Nanobody design against a Lokiarchaeota Roadblock/LC7 protein

The target is a Roadblock/LC7 domain-containing protein from Candidatus Lokiarchaeota archaeon.

Target sequence: MSKESSEQPVVKNVRLILDEIKKKGNLNGVLFSYKEGSLIADNIEAQLDKSVFSSMCASVLESASSLGKSSGGLKLKKIITELESQIIIILECSDDTFLTLLLNQNSETGKILSNINYYIRKIILLYEQRK

Starting nanobody, numbered sequentially like the target: QVQLVESGGGLVQAGGSLRLSCAASGFTISEGLIYWYRQAPGKEREWVAAIAGGTGRTRYADSVKGRFTISRDNAKNTVYLQMNSLKPEDTAVYYCNVFMISSSDESLDYWGQGTQVTVSA

Computed backbone of the complex, before any changes:
Amino acid sequence: MSKESSEQPVVKNVRLILDEIKKKGNLNGVLFSYKEGSLIADNIEAQLDKSVFSSMCASVLESASSLGKSSGGLKLKKIITELESQIIIILECSDDTFLTLLLNQNSETGKILSNINYYIRKIILLYEQRK
Amino acid sequence: QVQLVESGGGLVQAGGSLRLSCAASGFTISEGLIYWYRQAPGKEREWVAAIAGGTGRTRYADSVKGRFTISRDNAKNTVYLQMNSLKPEDTAVYYCNVFMISSSDESLDYWGQGTQVTVSA
């Protein structure tokens, strides 16, 4: 049996919210991760080592947060990494979690960014409902 | 039909208190996530507080933490926002919002019409 058939119900429900984000922003995908690097949920369709990618994004987040602290104690708002044909946006969700958005040239960047906190609030409360 | 009806808004002096209610019909609040948002004139709508209807777990925006308390009464199918130590900056239309996932895995997102809160100096 695949791992997907034994998925926790809360992870499935978080993924449904990730699907809303992906659709709203016309994104390549979304990942929801612990800040220590482990992946909680995603809707990435591309062939990608999701564990490694999640860990690398967590490292970028930690470094960017440290940069803010070193620059006069400024709080990190978001990270934008512009690659050749893709944009990666990293956003804190809670003390322990973060969201990674994978954008392309056709993504509705402004629309998703103006709405992203609304989705983050849904994810946090839903995920914290788990037992 | 899902309906959310907010009430309890009004005019109050700074330092005063108000209690907002959000009465829900067409769904059971224990199955949803319930939020309070507010919008002041000329500003973007901002999140204020949230409660998970099932577990009762709560979260607050930093600007209201320690002053506002969200709660629920599942028997009355109603969510409350107790607002204490009100400031003129709390002046806004307050909206109740519910999010739930249906049995067919559809995301359902409903909003009330809002209730005005005005805090005078």

All structures here are computed, and each effect comes from comparing predicted interfaces rather than from measurement.

Round 1 makes the replacement N97A in the nanobody's CDR3, which is predicted to be deleterious. Asn97 only grazes the target's Tyr118, yet with alanine the model cannot place the nanobody confidently. So faint a contact does not explain the loss. The starting design remains the parent, the design on which the next replacement is made.

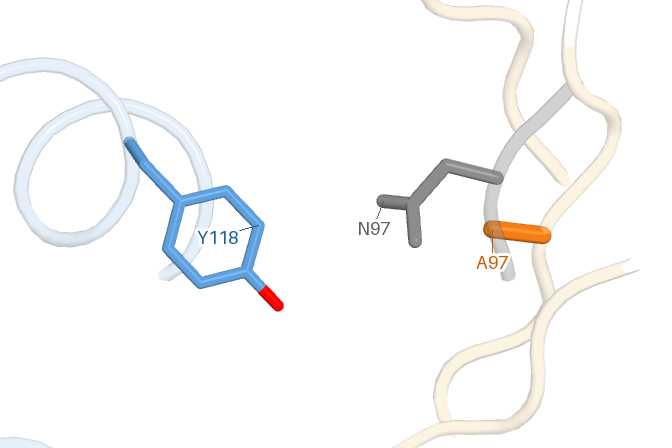
N97A near the target's Tyr118, with the old side chain in gray, the new one in orange and target residues in blue. These views use one predicted model apiece and draw its polar contacts as dashes; the text goes by what most predictions agree on, which may be fewer bonds.

Round 2 tries Y35F in CDR1, and the result is a predicted gain. Tyr35 lies against the target's Arg121, Lys122 and Leu125 and hydrogen bonds to the backbone of Arg121. Phenylalanine, lacking the hydroxyl, gives up that bond and the Leu125 contact but stays against Arg121 and Lys122, while the nanobody's Leu33 now also reaches Lys122. The ring, which suits the long carbon stems of these basic residues, seems to matter more than the hydrogen bond. The Phe35 variant becomes the parent.

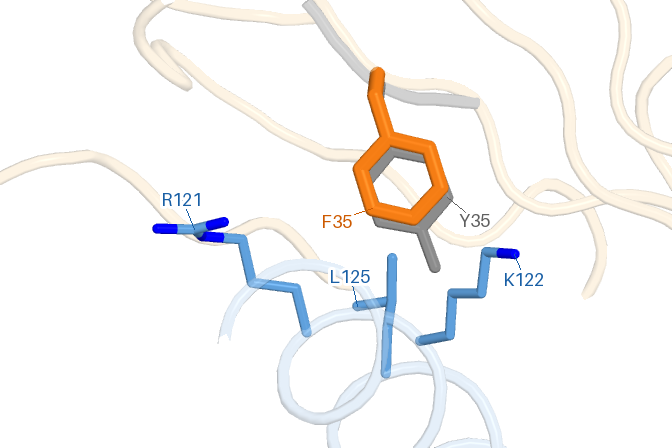
Y35F beside the target's Arg121, Lys122 and Leu125.

In round 3, I101S in CDR3 is predicted to be strongly deleterious. Ile101 rests on Asn13 and Leu16 in a target helix, and the serine variant has no reliable modelled pose. A small polar side chain probably cannot reproduce the close nonpolar fit of isoleucine. The parent keeps Ile101.

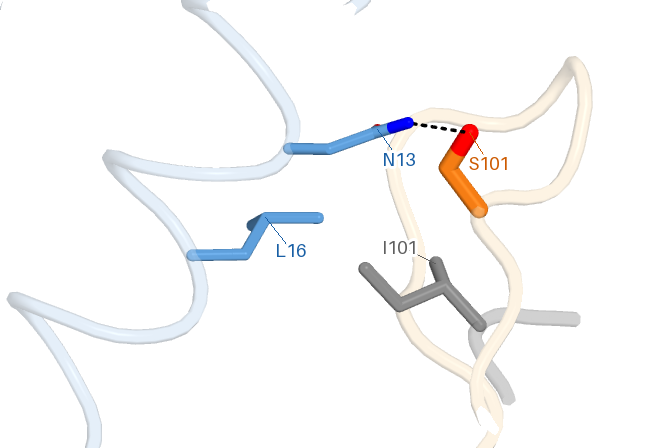
I101S with the target's Asn13 and Leu16.

Round 4 introduces T55H in CDR2 and gives a predicted loss. Thr55 touches the target's Gln129, whereas histidine makes no consistent contact with the target. The nanobody's Arg59 picks up a contact with the target's Leu125, but this evidently does not compensate. The larger ring may fit poorly where compact threonine sits, and Thr55 stays.

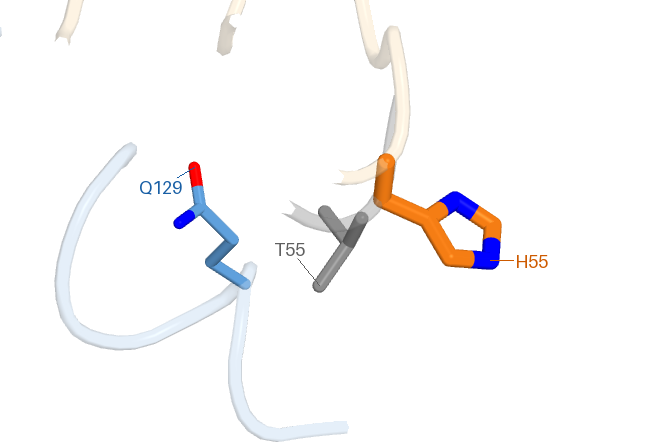
T55H next to the target's Gln129.

With S107L in CDR3, round 5 yields a design that is more likely to bind, by the model. Ser107 hydrogen bonds to the target's Glu20. Leucine cannot do so, but it lies against both Glu20 and Leu16. An exposed hydrogen bond is often worth little because water competes for it, so covering the nonpolar Leu16 is plausibly the better trade. Leu107 joins Phe35 in the parent.

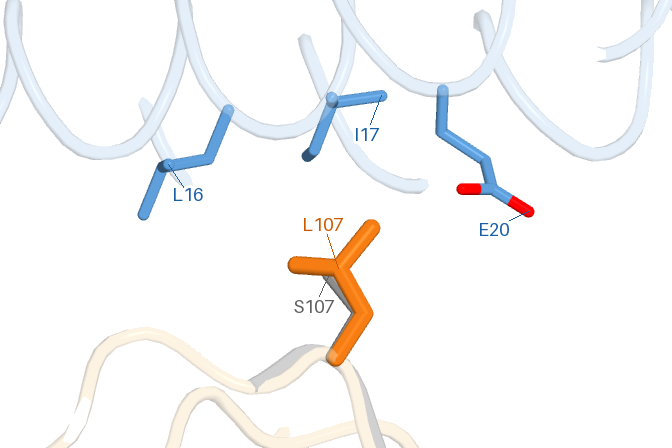
S107L among the target's Leu16, Ile17 and Glu20.

Round 6 tests F99I, also in CDR3, and the predicted loss is large. Phe99 contacts the target's Ile17 and Lys122, linking two helices that are far apart in sequence. With isoleucine, the model settles on no dependable arrangement of the complex. Both side chains are hydrophobic, so the reach and flat shape of the ring are probably what count. The replacement is dropped.

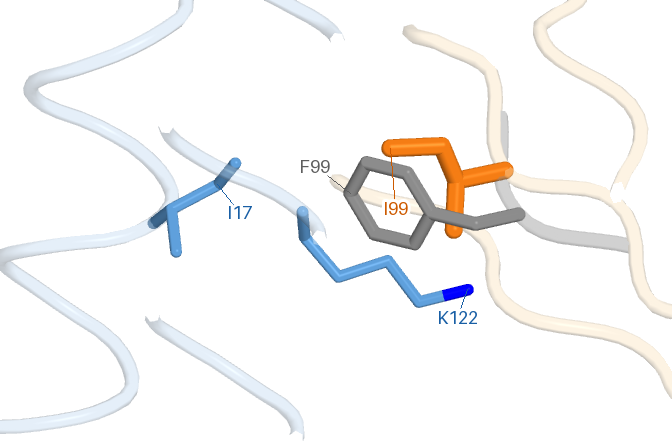
F99I with the target's Ile17 and Lys122.

In round 7, the CDR1 replacement L33I is predicted to be deleterious. Leu33 touches the target's Lys122, Leu125 and Leu126, and isoleucine holds on to the leucines but loses Lys122. The two residues have the same atoms, but isoleucine branches nearer the backbone, which may leave less of its bulk within reach of the target. Leu33 is retained.

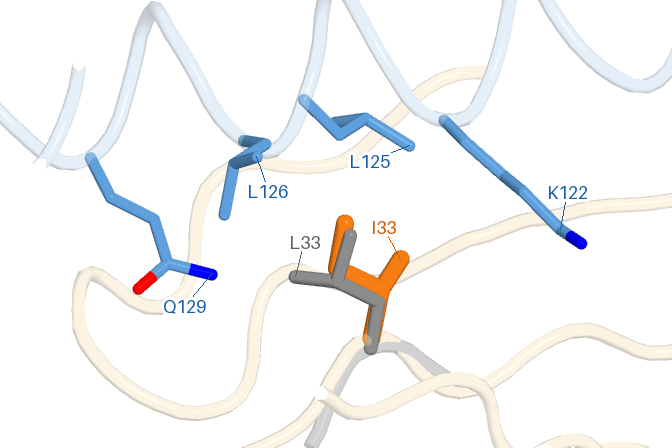
L33I near the target's Lys122, Leu125, Leu126 and Gln129.

Round 8 returns to CDR3 with L107K, which makes the nanobody much less likely to bind, by the model. Lysine still touches the target's Glu20 but forms no salt bridge with it, and the contact that Leu107 made with Leu16 disappears. Elsewhere, the nanobody's Arg59 parts from the target's Ile124. As in round 5, covering Leu16 appears more valuable than offering Glu20 a polar partner. The parent keeps Leu107.

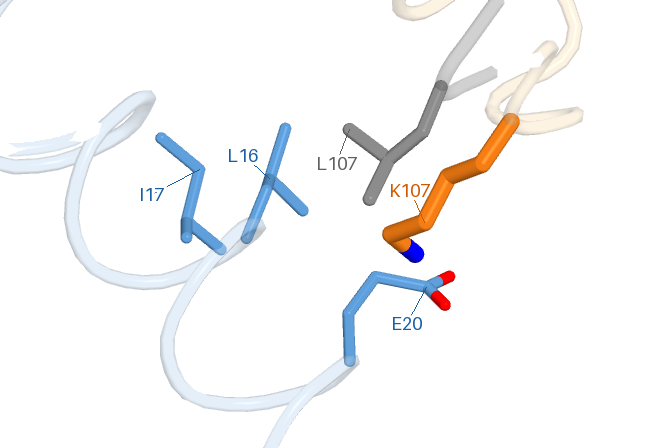
L107K among the target's Leu16, Ile17 and Glu20.

Round 9 makes F99L in CDR3, for a large predicted loss. Leucine keeps the contact with the target's Lys122 but falls short of Ile17. The nanobody adjusts around it: Asn97 hydrogen bonds to Lys122, Leu107 reaches Ile17 and Trp111 meets the target's Tyr118, while Thr55 leaves the target's Gln129. The added contacts do not rescue the design. Together with round 6, this suggests that the site needs the aromatic ring, and Phe99 stays.

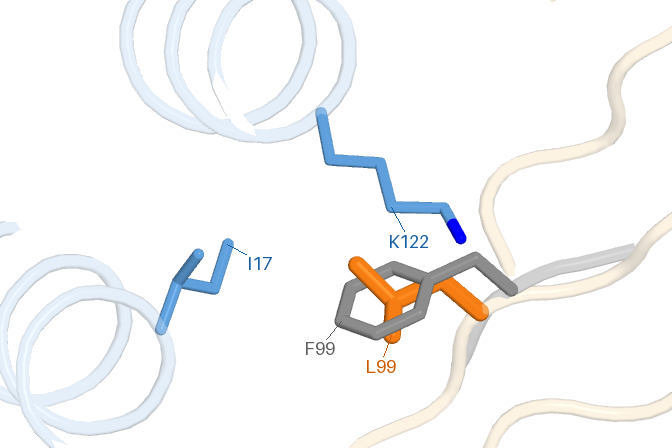
F99L with the target's Ile17 and Lys122.

Round 10 tries I101L in CDR3, and it is predicted to be strongly deleterious. Leucine touches the target's Asn13 and Leu16 just as isoleucine does, so the local contacts do not account for the result. However, the salt bridge between the nanobody's Asp109 and the target's Lys122 is lost. One possibility is that the exact shape of isoleucine helps position the whole loop, something neither serine nor leucine reproduces. Ile101 is kept.

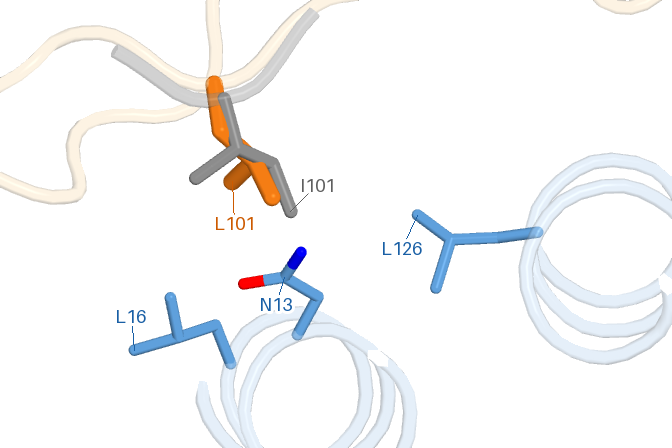
I101L near the target's Asn13, Leu16 and Leu126.

In round 11, L33V in CDR1 brings a predicted loss. Valine, a carbon shorter than leucine, keeps the contact with the target's Leu125 but reaches neither Lys122 nor Leu126. Like isoleucine, it branches close to the backbone, which supports the idea that this position benefits from leucine's reach. The parent is unchanged.

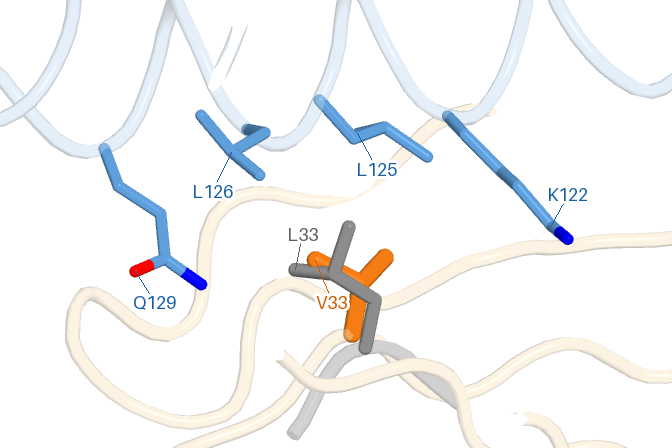
L33V near the target's Lys122, Leu125, Leu126 and Gln129.

Round 12 places R57Y in CDR2, and the replacement is predicted to be beneficial. Arg57 forms a salt bridge with the target's Glu128 in the starting design, but in the current parent it only brushes Glu128 and Leu125. Tyrosine lies against Leu125, Glu128 and Gln129 and hydrogen bonds to Glu128. A rigid ring with a polar tip probably suits this mixed surface better than a flexible arginine.

Nearby, the nanobody's Ala50 gains a contact with Leu125, and Thr55 gains a hydrogen bond to Gln129. Its Arg59 loses touch with the target's Ile124 and comes close to the like-charged Arg121, a possible cost that appears to be outweighed. Tyr57 enters the parent alongside Phe35 and Leu107.

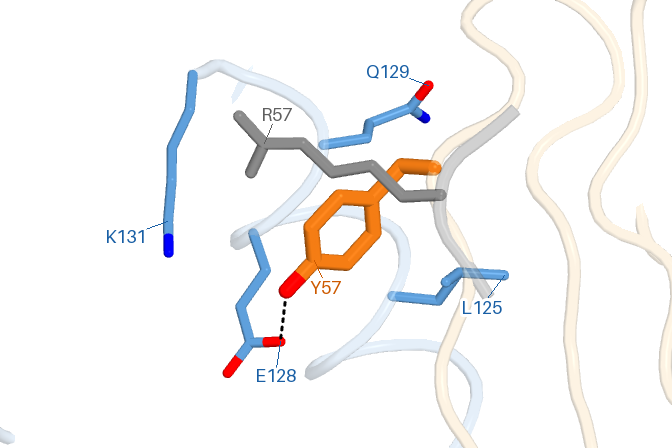
R57Y with the target's Leu125, Glu128, Gln129 and Lys131.

Round 13 tests D109V in CDR3, and the design becomes much less likely to bind, by the model. Asp109 forms a salt bridge with the target's Lys122, and the valine variant cannot be placed with confidence. Removing the negative charge presumably leaves the lysine without its partner in a spot surrounded by nanobody side chains. Asp109 stays.

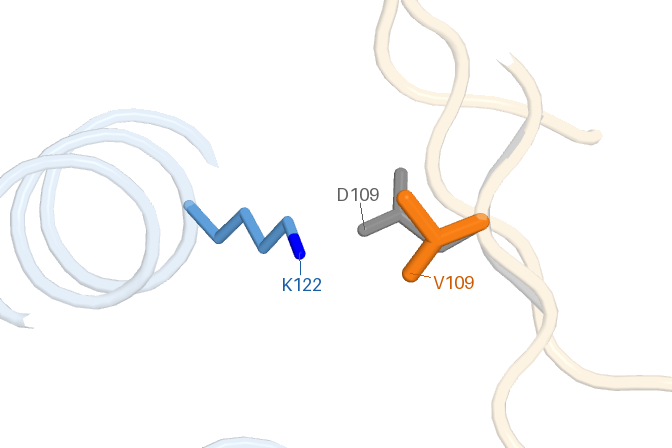
D109V beside the target's Lys122, with the variant laid onto the parent's pose.

Round 14 makes D109Q at the same position, with a large predicted loss. Glutamine can form hydrogen bonds, but it is uncharged and longer than aspartate, and again no trustworthy pose emerges. Since polar and nonpolar substitutes both fare badly, the charge pairing with the target's Lys122 is the likely requirement. The replacement is set aside.

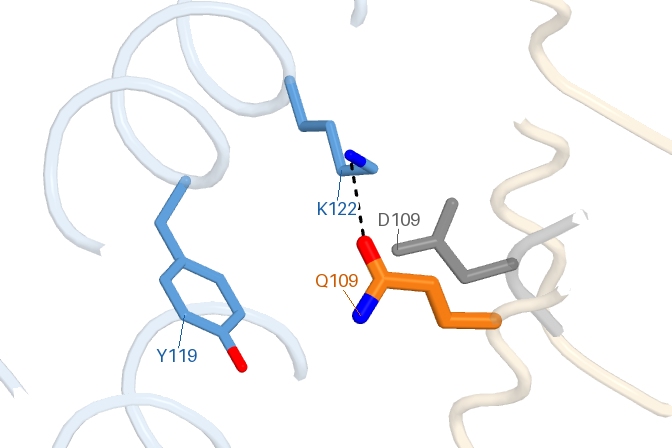
D109Q near the target's Tyr119 and Lys122.

In round 15, F35T in CDR1 is predicted to be deleterious. In this parent, Phe35 rests on the target's Arg121, Lys122 and Leu125, and threonine exchanges that packing for a hydrogen bond to Lys122. The nanobody's Asn97 also bonds to Lys122, while its Asp109 bonds to the target's Tyr118 and loses the salt bridge to Lys122. The new hydrogen bonds apparently cannot make up for the ring and the charge pair, so Phe35 is kept.

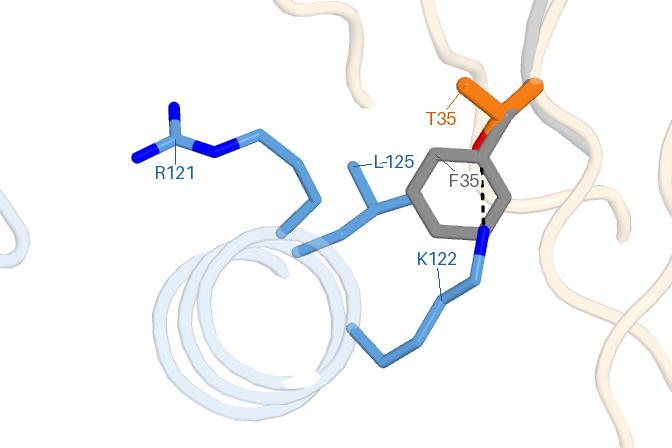
F35T beside the target's Arg121, Lys122 and Leu125.

The best design is therefore the parent from round 12, carrying Y35F, R57Y and S107L. Its interface is modelled with confidence, and it represents a large predicted gain over the starting nanobody.

Final sequence: QVQLVESGGGLVQAGGSLRLSCAASGFTISEGLIFWYRQAPGKEREWVAAIAGGTGYTRYADSVKGRFTISRDNAKNTVYLQMNSLKPEDTAVYYCNVFMISSSDELLDYWGQGTQVTVSA

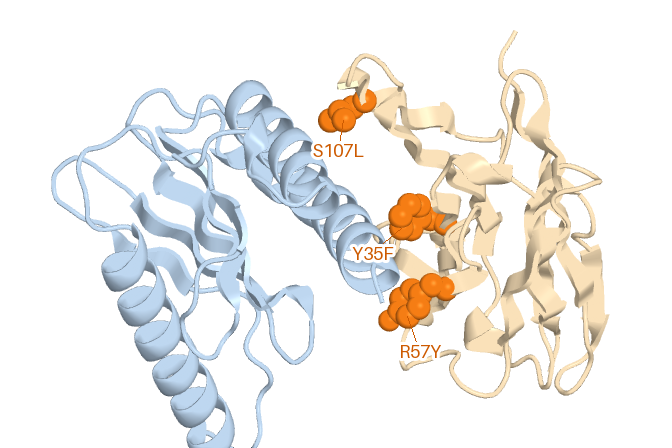
The final complex, with the target in pale blue, the nanobody in pale orange and the side chains that differ from the start as orange spheres.

The predictions favor a binder that covers both the target helix running from Tyr118 to Gln129 and the one bearing Lys12 to Glu20. Around the target's Lys122, they favor aromatic rings at nanobody positions 35 and 99, with Phe99 also reaching Ile17, and a negative charge at 109. The target's Leu125 and Leu126 are best met by leucine at 33, and its Leu16 by isoleucine at 101 and leucine at 107. At Glu128 and Gln129, the preference is for tyrosine at 57 and a compact threonine at 55. Asn97 is worth keeping, although its role is unclear. The final model also pairs the nanobody's Asp105 with Lys12 and its Arg59 with Glu128, and sets framework residues against Tyr118 and Arg121, but no round tests these positions.

The changes to avoid, by the model, are shrinking the rings at 35 and 99, neutralizing Asp109 and putting polar or charged side chains against Leu16. Even exchanges between similar hydrophobic residues are predicted losses at 33 and 101, so shape appears to matter as well as nonpolar character.